Nanobody design against an N-acetyltransferase from Mycobacteroides abscessus

Target sequence: MESLTDDHVLDGFTCGDDAMDQWLHGTARRANRSGSAAVTVCTHPVEGVVGFFALASHEVRGVDITNSDRAGLRIVPATLLARMGLSTHLRGDGLGAELLVEALRYAVVASGAVGSRLLVVDAKNEALAEWYQRMDFKRSKSDTLRLYMTMSTARGAVDTLAELAGPGA

Starting nanobody (VHH) sequence: EVQLVESGGGLVQAGGSLGLSCSASGLTLIFSLNGWYRQAPGKQREFVARISFTGRTKYADTVKGRFTISRDNAKNTVYLQMNSLKPEDTAVYYCSSETILLEHYWGQGTLVTVSS

Here is the predicted structure of the unmutated complex.
Amino acid sequence: MESLTDDHVLDGFTCGDDAMDQWLHGTARRANRSGSAAVTVCTHPVEGVVGFFALASHEVRGVDITNSDRAGLRIVPATLLARMGLSTHLRGDGLGAELLVEALRYAVVASGAVGSRLLVVDAKNEALAEWYQRMDFKRSKSDTLRLYMTMSTARGAVDTLAELAGPGA
Amino acid sequence: EVQLVESGGGLVQAGGSLGLSCSASGLTLIFSLNGWYRQAPGKQREFVARISFTGRTKYADTVKGRFTISRDNAKNTVYLQMNSLKPEDTAVYYCSSETILLEHYWGQGTLVTVSS
Repeated sequence: MESLTDDHVLDGFTCGDDAMDQWLHGTARRANRSGSAAVTVCTHPVEGVVGFFALASHEVRGVDITNSDRAGLRIVPATLLARMGLSTHLRGDGLGAELLVEALRYAVVASGAVGSRLLVVDAKNEALAEWYQRMDFKRSKSDTLRLYMTMSTARGAVDTLAELAGPGA
Repeated sequence: EVQLVESGGGLVQAGGSLGLSCSASGLTLIFSLNGWYRQAPGKQREFVARISFTGRTKYADTVKGRFTISRDNAKNTVYLQMNSLKPEDTAVYYCSSETILLEHYWGQGTLVTVSS
């Protein structure tokens, strides 16, 4: 996993979603350079770029979430997992779960340096939103395809994986 | 390569108990939706239980109060504890995991037979 650079070759990448492919090919470098998103890529020695995710700072209006999750804030600081894609060549090998692990790990690390109470995800369709909801994300009141969980919950899961890997692993 | 391997199936008397486990390799279970399904002869595979990222569980109405799903993240293993078993629980039980790409992975299944 590494930050997106101008040296990465993106032209051959497809995740099978035209909007996602177009964003990666046409917008991702500009977003990364301008600081509107932090784009991370997964590279394979033979295949090149095989996966990516984009994290951004985000704000959630307290009225869009439950009272307990807003913690008395009118505007709740968050990290948005704006985009995620995996090469169609690698589907069926469980790498979608691993890409999510890395996205969460990056978000949790960032929340240690910059306050972020929520992890927010955008579901591209109802099927993915239902998957997130079954994974205990809560739907935003203003947009049911935008879901959230507390960063402390995400941190707990990420910390469990770090303990399994051990120091220096 | 993803592998889900069930174990713990066997023959048990009605009213008895049986514990199933599902060990995973090539897939980190906590970041997938993990579950158990079952298929009786001549029937479609049906949902039994699932456990989420946070450990929240959901059960089919036919097993609520009798079955318990759990996960040991350190062992990358999902369990199904089955109590008060009935002959109608007889089926091949499958471990499942569904990733964020909505890809389903299945184990080979383990047979549970409940005699009357």

The site is a mostly helical face of the target. Nonpolar residues, including L100, V101, L104, W131, M135, A157 and L161, lie between a loop running from R91 to G94 and the acidic D136. In the starting design, CDR1 lies against target V101 and L161, CDR2 against M135 and D136, and CDR3 between W131 and the R91 loop. Both chains are numbered sequentially, with no antibody numbering scheme. All structures and effects described here are computed predictions, and real binding may differ.

Each round makes several changes to the nanobody at once and is compared with the incumbent, the best design up to that point.

Round 1. The changes are F31Y, S32A and L101P. In CDR1, F31 rests against target V101, L104, A157 and L161, while S32 only grazes A97, W131 and M135. In CDR3, L101 meets target L86 and G96. The variant is a far poorer predicted binder and is dropped. It cannot be placed reliably on the target, so there are no new contacts to read. A tyrosine hydroxyl among nonpolar residues could be costly, as could a proline that constrains CDR3 and removes a backbone NH.

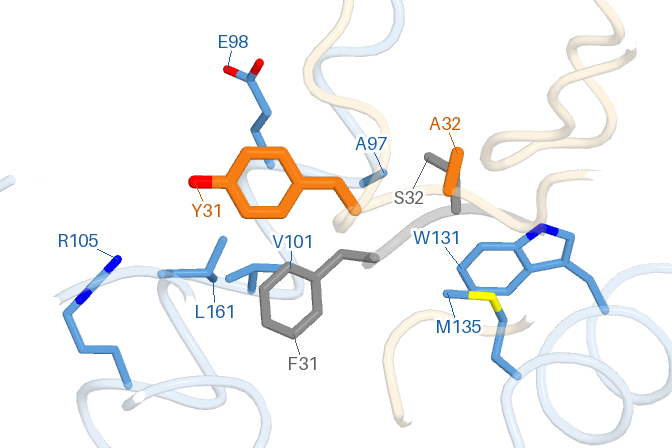
F31Y and S32A near target V101, W131, M135 and L161, with old side chains in gray, new ones in orange and target residues in blue. Each close-up shows one of several predicted models, with close polar atoms joined by dashes; a bond that most other predictions lack is treated as absent in the text.

Round 2. E98W and I100V both fall in CDR3. Binder E98 lies against target W131 and hydrogen-bonds to it through the backbone, and I100 reaches target M84, G96, L100, W131 and Y132. Predicted affinity decreases, and the starting design stays. W98 makes the same contacts as the glutamate, while V100 loses G96. The shorter valine may fill its space less well, and the tryptophan adds bulk without finding a new partner.

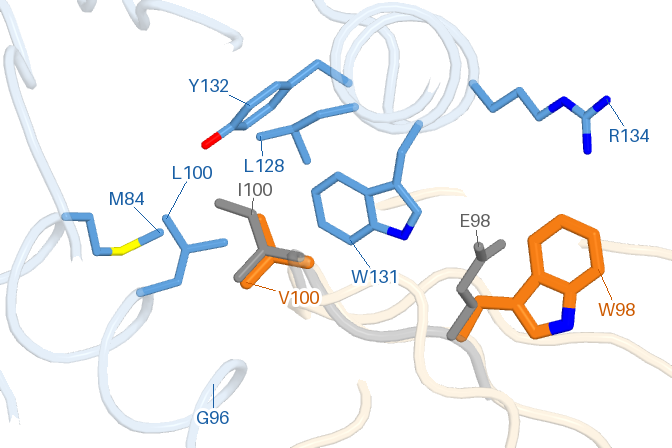
I100V and E98W with target M84, G96, L100, W131 and Y132.

Round 3. S52R and L101R introduce two arginines. S52, in CDR2, touches target M135 and hydrogen-bonds to D136, and L101 sits against target L86 and G96. The modelled interaction gets much weaker, with no dependable binding arrangement, and neither change is kept. Arginine may be too long for the serine's place. At binder position 101 it would also bring positive charge to a nonpolar contact close to target R91.

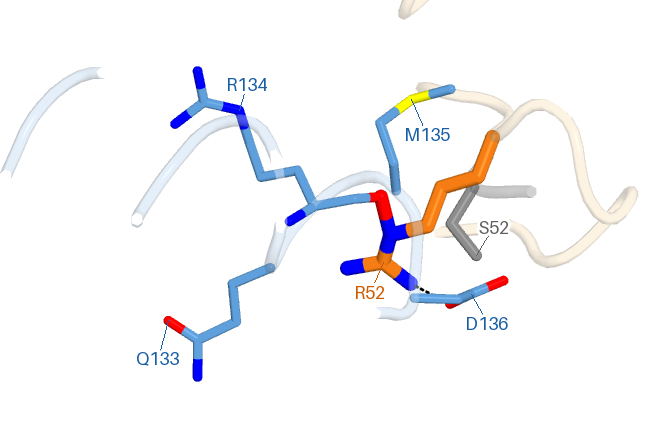
S52R beside target R134, M135 and D136.

Round 4. The changes are T28R and F53Y. T28 hydrogen-bonds to target E98, and F53 rests on target M135, M149 and A157. This is a poorer predicted binder, so the incumbent stands. R28 forms a salt bridge with target E98 and reaches L161, and Y53 adds T153 to the ring's contacts. However, binder T54 loses target T153, and framework N73 loses target T160. The extra hydroxyl may nudge this side of the nanobody away from the helix, at a cost that an exposed salt bridge does not repay.

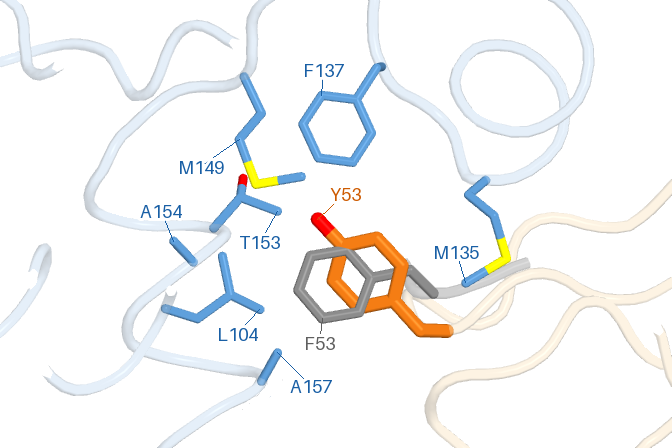
F53Y among target M135, M149, T153 and A157.

Round 5. F53V and G55E alter CDR2, and L102H alters CDR3. F53 covers target M135, M149 and A157, G55 has no lasting contact, and L102 nestles against target A127, L128 and W131. Predicted affinity decreases sharply, and the variant is discarded. No convincing complex emerges. Shrinking one hydrophobic contact while making another polar is a plausible cause, though losing glycine's flexibility could also strain CDR2.

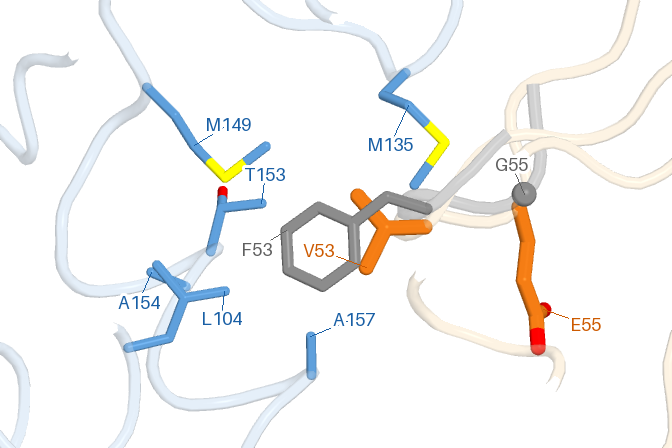
F53V and G55E near target M135, M149, T153 and A157.

Round 6. T99D, I100P and E103D are all in CDR3. T99 makes a backbone hydrogen bond with target W131, and I100 contacts target M84, G96, L100, W131 and Y132. E103 leans on target R91 and hydrogen-bonds to the backbone of G92. The modelled interaction gets stronger, and this design becomes the incumbent. D99 retains the backbone bond, while P100 gives up M84 and Y132 and picks up A97. D103 keeps the G92 bond and forms a salt bridge with R91. Binder L101 now touches R91 and makes a backbone hydrogen bond with it, and L33 gains W131, although T54 loses T153 and Y105 loses its bond to G92. Proline may steady the loop while the shorter acid draws it toward R91, but the three contributions cannot be separated.

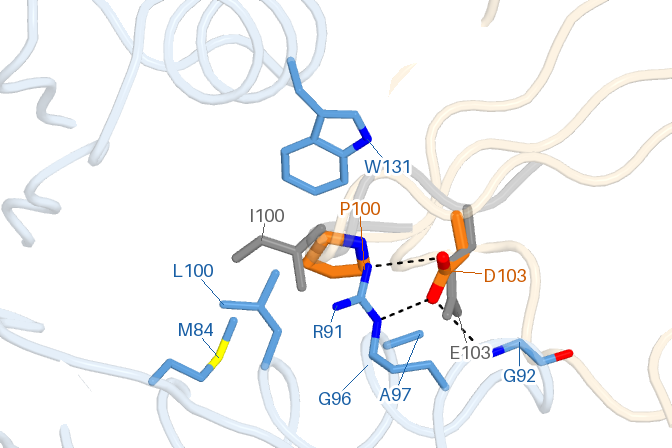
I100P and E103D with target R91, G92, G96, A97, L100 and W131.

Round 7. E98R and D99G replace two neighboring acids in CDR3. Both make backbone hydrogen bonds with target W131, and binder E98 also rests against it. The result is a much poorer predicted binder and is set aside. R98 and G99 preserve those contacts, but farther along the loop L101 and D103 no longer sit snugly against target R91, and D103 loses its bond to G92. Glycine may loosen the loop, and the shift toward positive charge may be unwelcome at a site bearing R91 and R134.

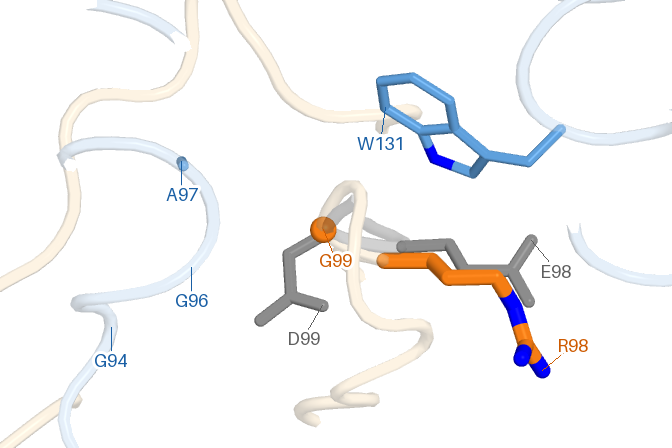
D99G and E98R near target G94, G96, A97 and W131.

Round 8. The changes are E98M and L102I. Binder E98 lies along target W131 with its backbone hydrogen bond, and L102 contacts target A127, L128 and W131. The modelled interaction gets far weaker, and the incumbent is unchanged. The variant has no trustworthy placement, so contacts cannot explain the loss. Isoleucine branches closer to the backbone than leucine and may fit this spot badly, but the methionine could equally be responsible.

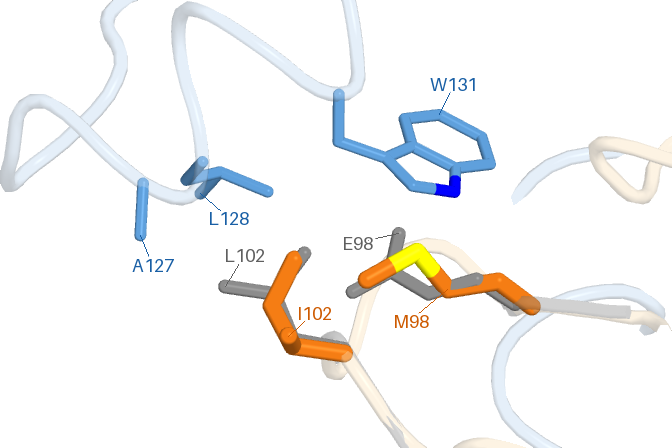
L102I and E98M beside target A127, L128 and W131.

Round 9. T54N and R56H in CDR2 are combined with E98W. T54 hydrogen-bonds to target D136, R56 lies against the same aspartate, and binder E98 contacts target W131. Predicted affinity decreases, and none of the three is carried forward. N54 only brushes D136 and T153, H56 gains a hydrogen bond to D136, and W98 again adds no contact. The histidine's bond may not make up for losing both the threonine's bond and the arginine's charge.

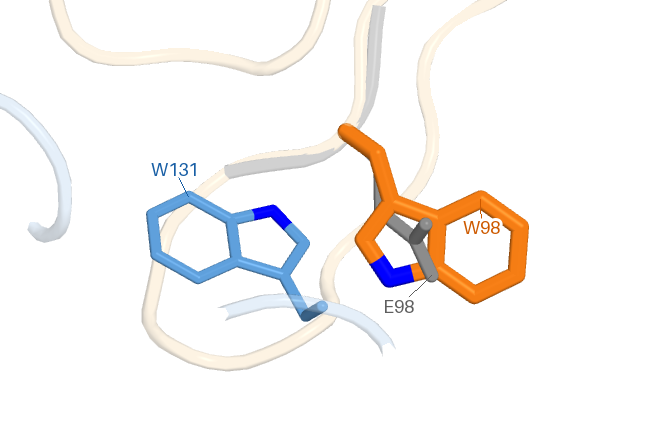
E98W beside target W131.

Round 10. T28L and N34T are both in CDR1. In the incumbent, T28 hydrogen-bonds to target E98 and touches L161, while N34 makes no consistent contact with the target. The variant is a better predicted binder and takes over as the incumbent. L28 lies against target E98, without the hydrogen bond or the L161 contact, and T34 stays clear of the target. These contacts do not account for the gain. Leucine may cover the nonpolar part of the glutamate side chain, or threonine may support the nanobody's own fold.

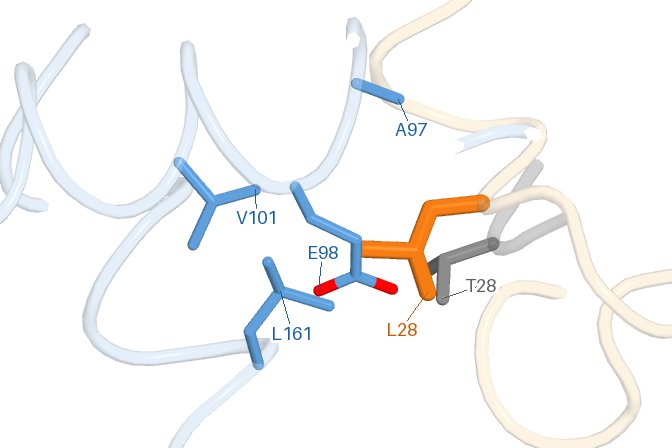
T28L near target A97, E98, V101 and L161.

Round 11. F31L, R56S and D103E touch one position in each CDR. F31 contacts target V101, L104, A157 and L161, and R56 now has a salt bridge with target D136. D103 sits against target R91 and G92, with a salt bridge to the first and a hydrogen bond to the backbone of the second. Predicted affinity decreases steeply, so the incumbent holds. L31 reaches only V101 and L161, and S56 swaps the salt bridge for a hydrogen bond. E103 still pairs with R91 but loses G92, and binder L101 loses its hold on R91. This undoes much of what appeared in round 6, suggesting that the length of the acid matters, though the other two changes may share the cost.

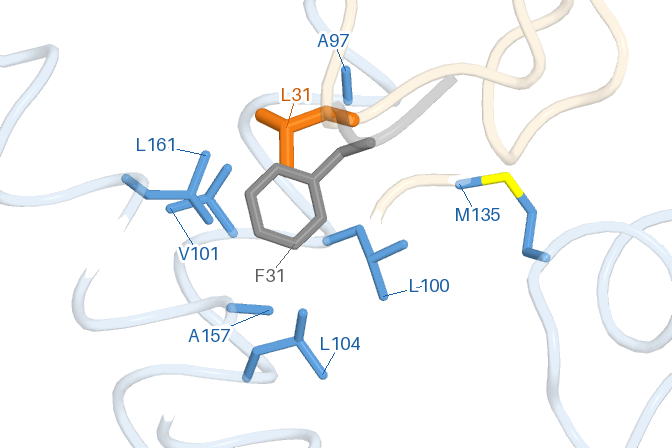
F31L among target V101, L104, A157 and L161.

Round 12. The changes are L28Y, D99E and L102Y. L28 rests on target E98, D99 makes its backbone bond with target W131, and L102 contacts target A127, L128 and W131. The modelled interaction gets much weaker, and all three are discarded. Y28 moves over to target L161 and L164. E99 leaves W131 for G94 and A97 and hydrogen-bonds to the backbone of G96 and A97. Y102 loses the leucine's partners and only skims R91, while binder L101 comes away from L86, R91 and G96. The larger side chains appear to unseat CDR3, and its new hydrogen bonds do not compensate.

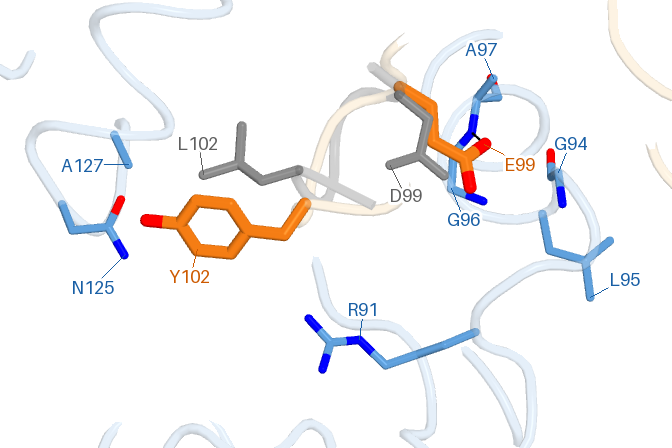
D99E and L102Y near target R91, G94, G96, A97 and A127.

Round 13. S52R is paired with P100W. S52 touches target M135 and hydrogen-bonds to D136, and P100 sits against target G96, A97, L100 and W131. This variant is a far poorer predicted binder and is not kept. R52 gains a salt bridge with D136 and a hydrogen bond to the backbone of R134. W100 loses A97 but reaches M84 and bonds to the backbone of G96. Meanwhile binder L28 loses target E98, binder L101 loses G96, and L102 loses L128. The bulky newcomers probably prop the surfaces apart, making their own contacts at the expense of others.

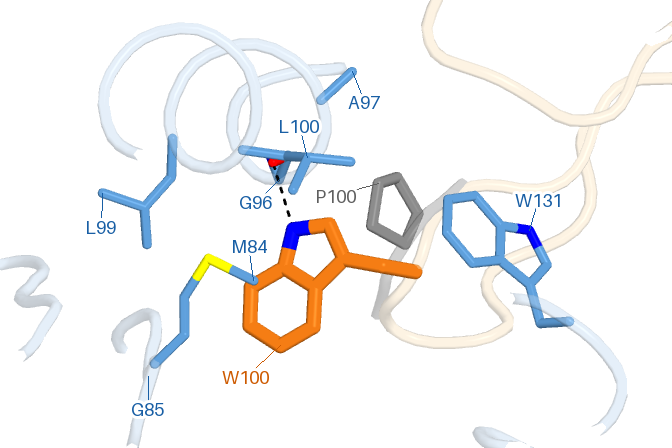
P100W among target M84, G96, A97, L100 and W131.

Round 14. The changes are F31G and E98V. F31 lies against target V101, L104, A157 and L161, and binder E98 has its side-chain contact and backbone bond with target W131. Predicted affinity increases, making this the new incumbent. V98 keeps both W131 interactions, and G31 makes only glancing contacts. Binder L28 gains target V101, and T54 gains M149 and T153, while D103 sits less closely against R91 and G92. Removing the ring may let neighboring residues settle onto the target, which tyrosine or leucine would not allow. Valine may instead supply the gain as a compact nonpolar partner for W131.

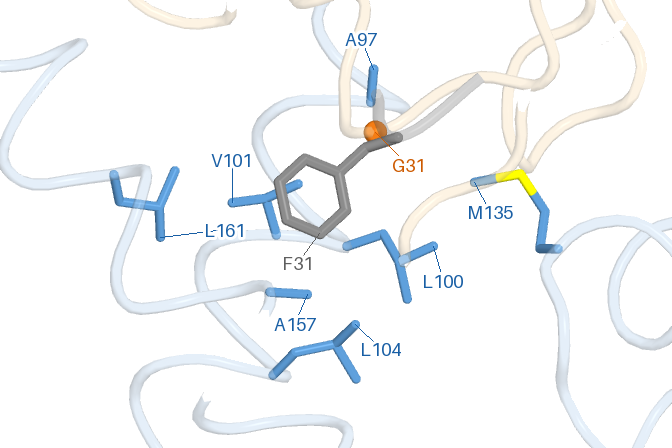
F31G near target V101, L104, M135, A157 and L161.

Round 15. F53L and R56T in CDR2 come with Y105I in CDR3. F53 now contacts target L104 as well as M135, M149 and A157. R56 forms its salt bridge with target D136, and Y105 rests on target G92. The modelled interaction gets weaker, and the incumbent remains. L53 keeps all the ring's partners, T56 offers D136 a hydrogen bond in place of the salt bridge, and I105 hardly reaches G92. Binder L27, S52 and P100 pick up contacts, but T54 loses M149 and L101 loses G96. The lost charge pair and the smaller nonpolar side chains are plausible causes.

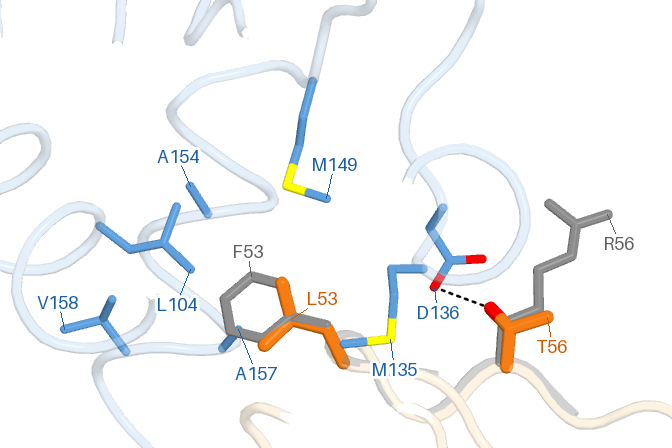
F53L and R56T with target L104, M135, D136, M149 and A157.

The best design overall comes from round 14 and carries T28L, F31G, N34T, E98V, T99D, I100P and E103D. It is a far better predicted binder than the starting nanobody, and its modelled interface is well defined.

Final sequence: EVQLVESGGGLVQAGGSLGLSCSASGLLLIGSLTGWYRQAPGKQREFVARISFTGRTKYADTVKGRFTISRDNAKNTVYLQMNSLKPEDTAVYYCSSVDPLLDHYWGQGTLVTVSS

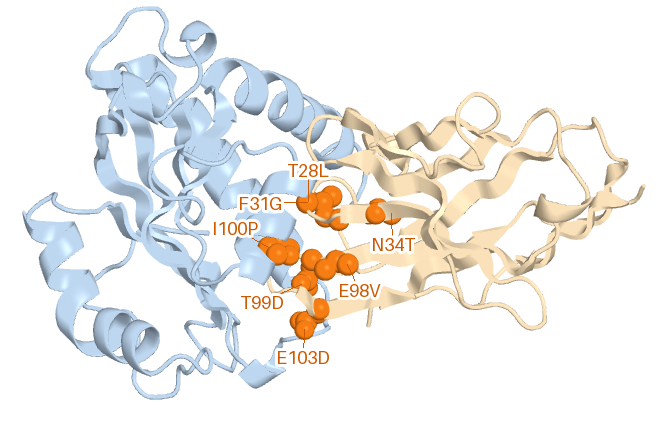
The whole final complex, with the target in pale blue, the nanobody in pale orange and side chains that differ from the start as orange spheres.

What this target wants from a binder has to be inferred from groups of changes, since none is tested alone. The predictions favor a compact CDR3 between target W131 and the R91 loop. On the binder, that means valine at 98 and aspartate at 99, both making backbone bonds with W131, and proline at 100 against target G96, A97 and L100. Leucines at 101 and 102 cover target L86 and the A127, L128 and W131 patch, and every variant replacing either is a much poorer predicted binder. At binder position 103, the short aspartate is favored for engaging target R91 and G92 together.

In CDR2, the predictions favor a small residue at 52, phenylalanine at 53 over target L104, M135, M149 and A157, and T54 and R56 as hydrogen-bond and charge partners for target D136. In CDR1, they favor leucine at 28 against target E98 and V101, with glycine at 31 leaving room, while I30 and L33 cover target L161 and the W131 to M135 stretch.

The changes to avoid are those recurring in poorer predicted binders: long or bulky replacements at binder positions 52, 98 and 100, substitutions of the CDR3 leucines or F53, and loss of the positive charge at 56. A new salt bridge or hydrogen bond is not expected to help if the side chain making it displaces the surrounding contacts.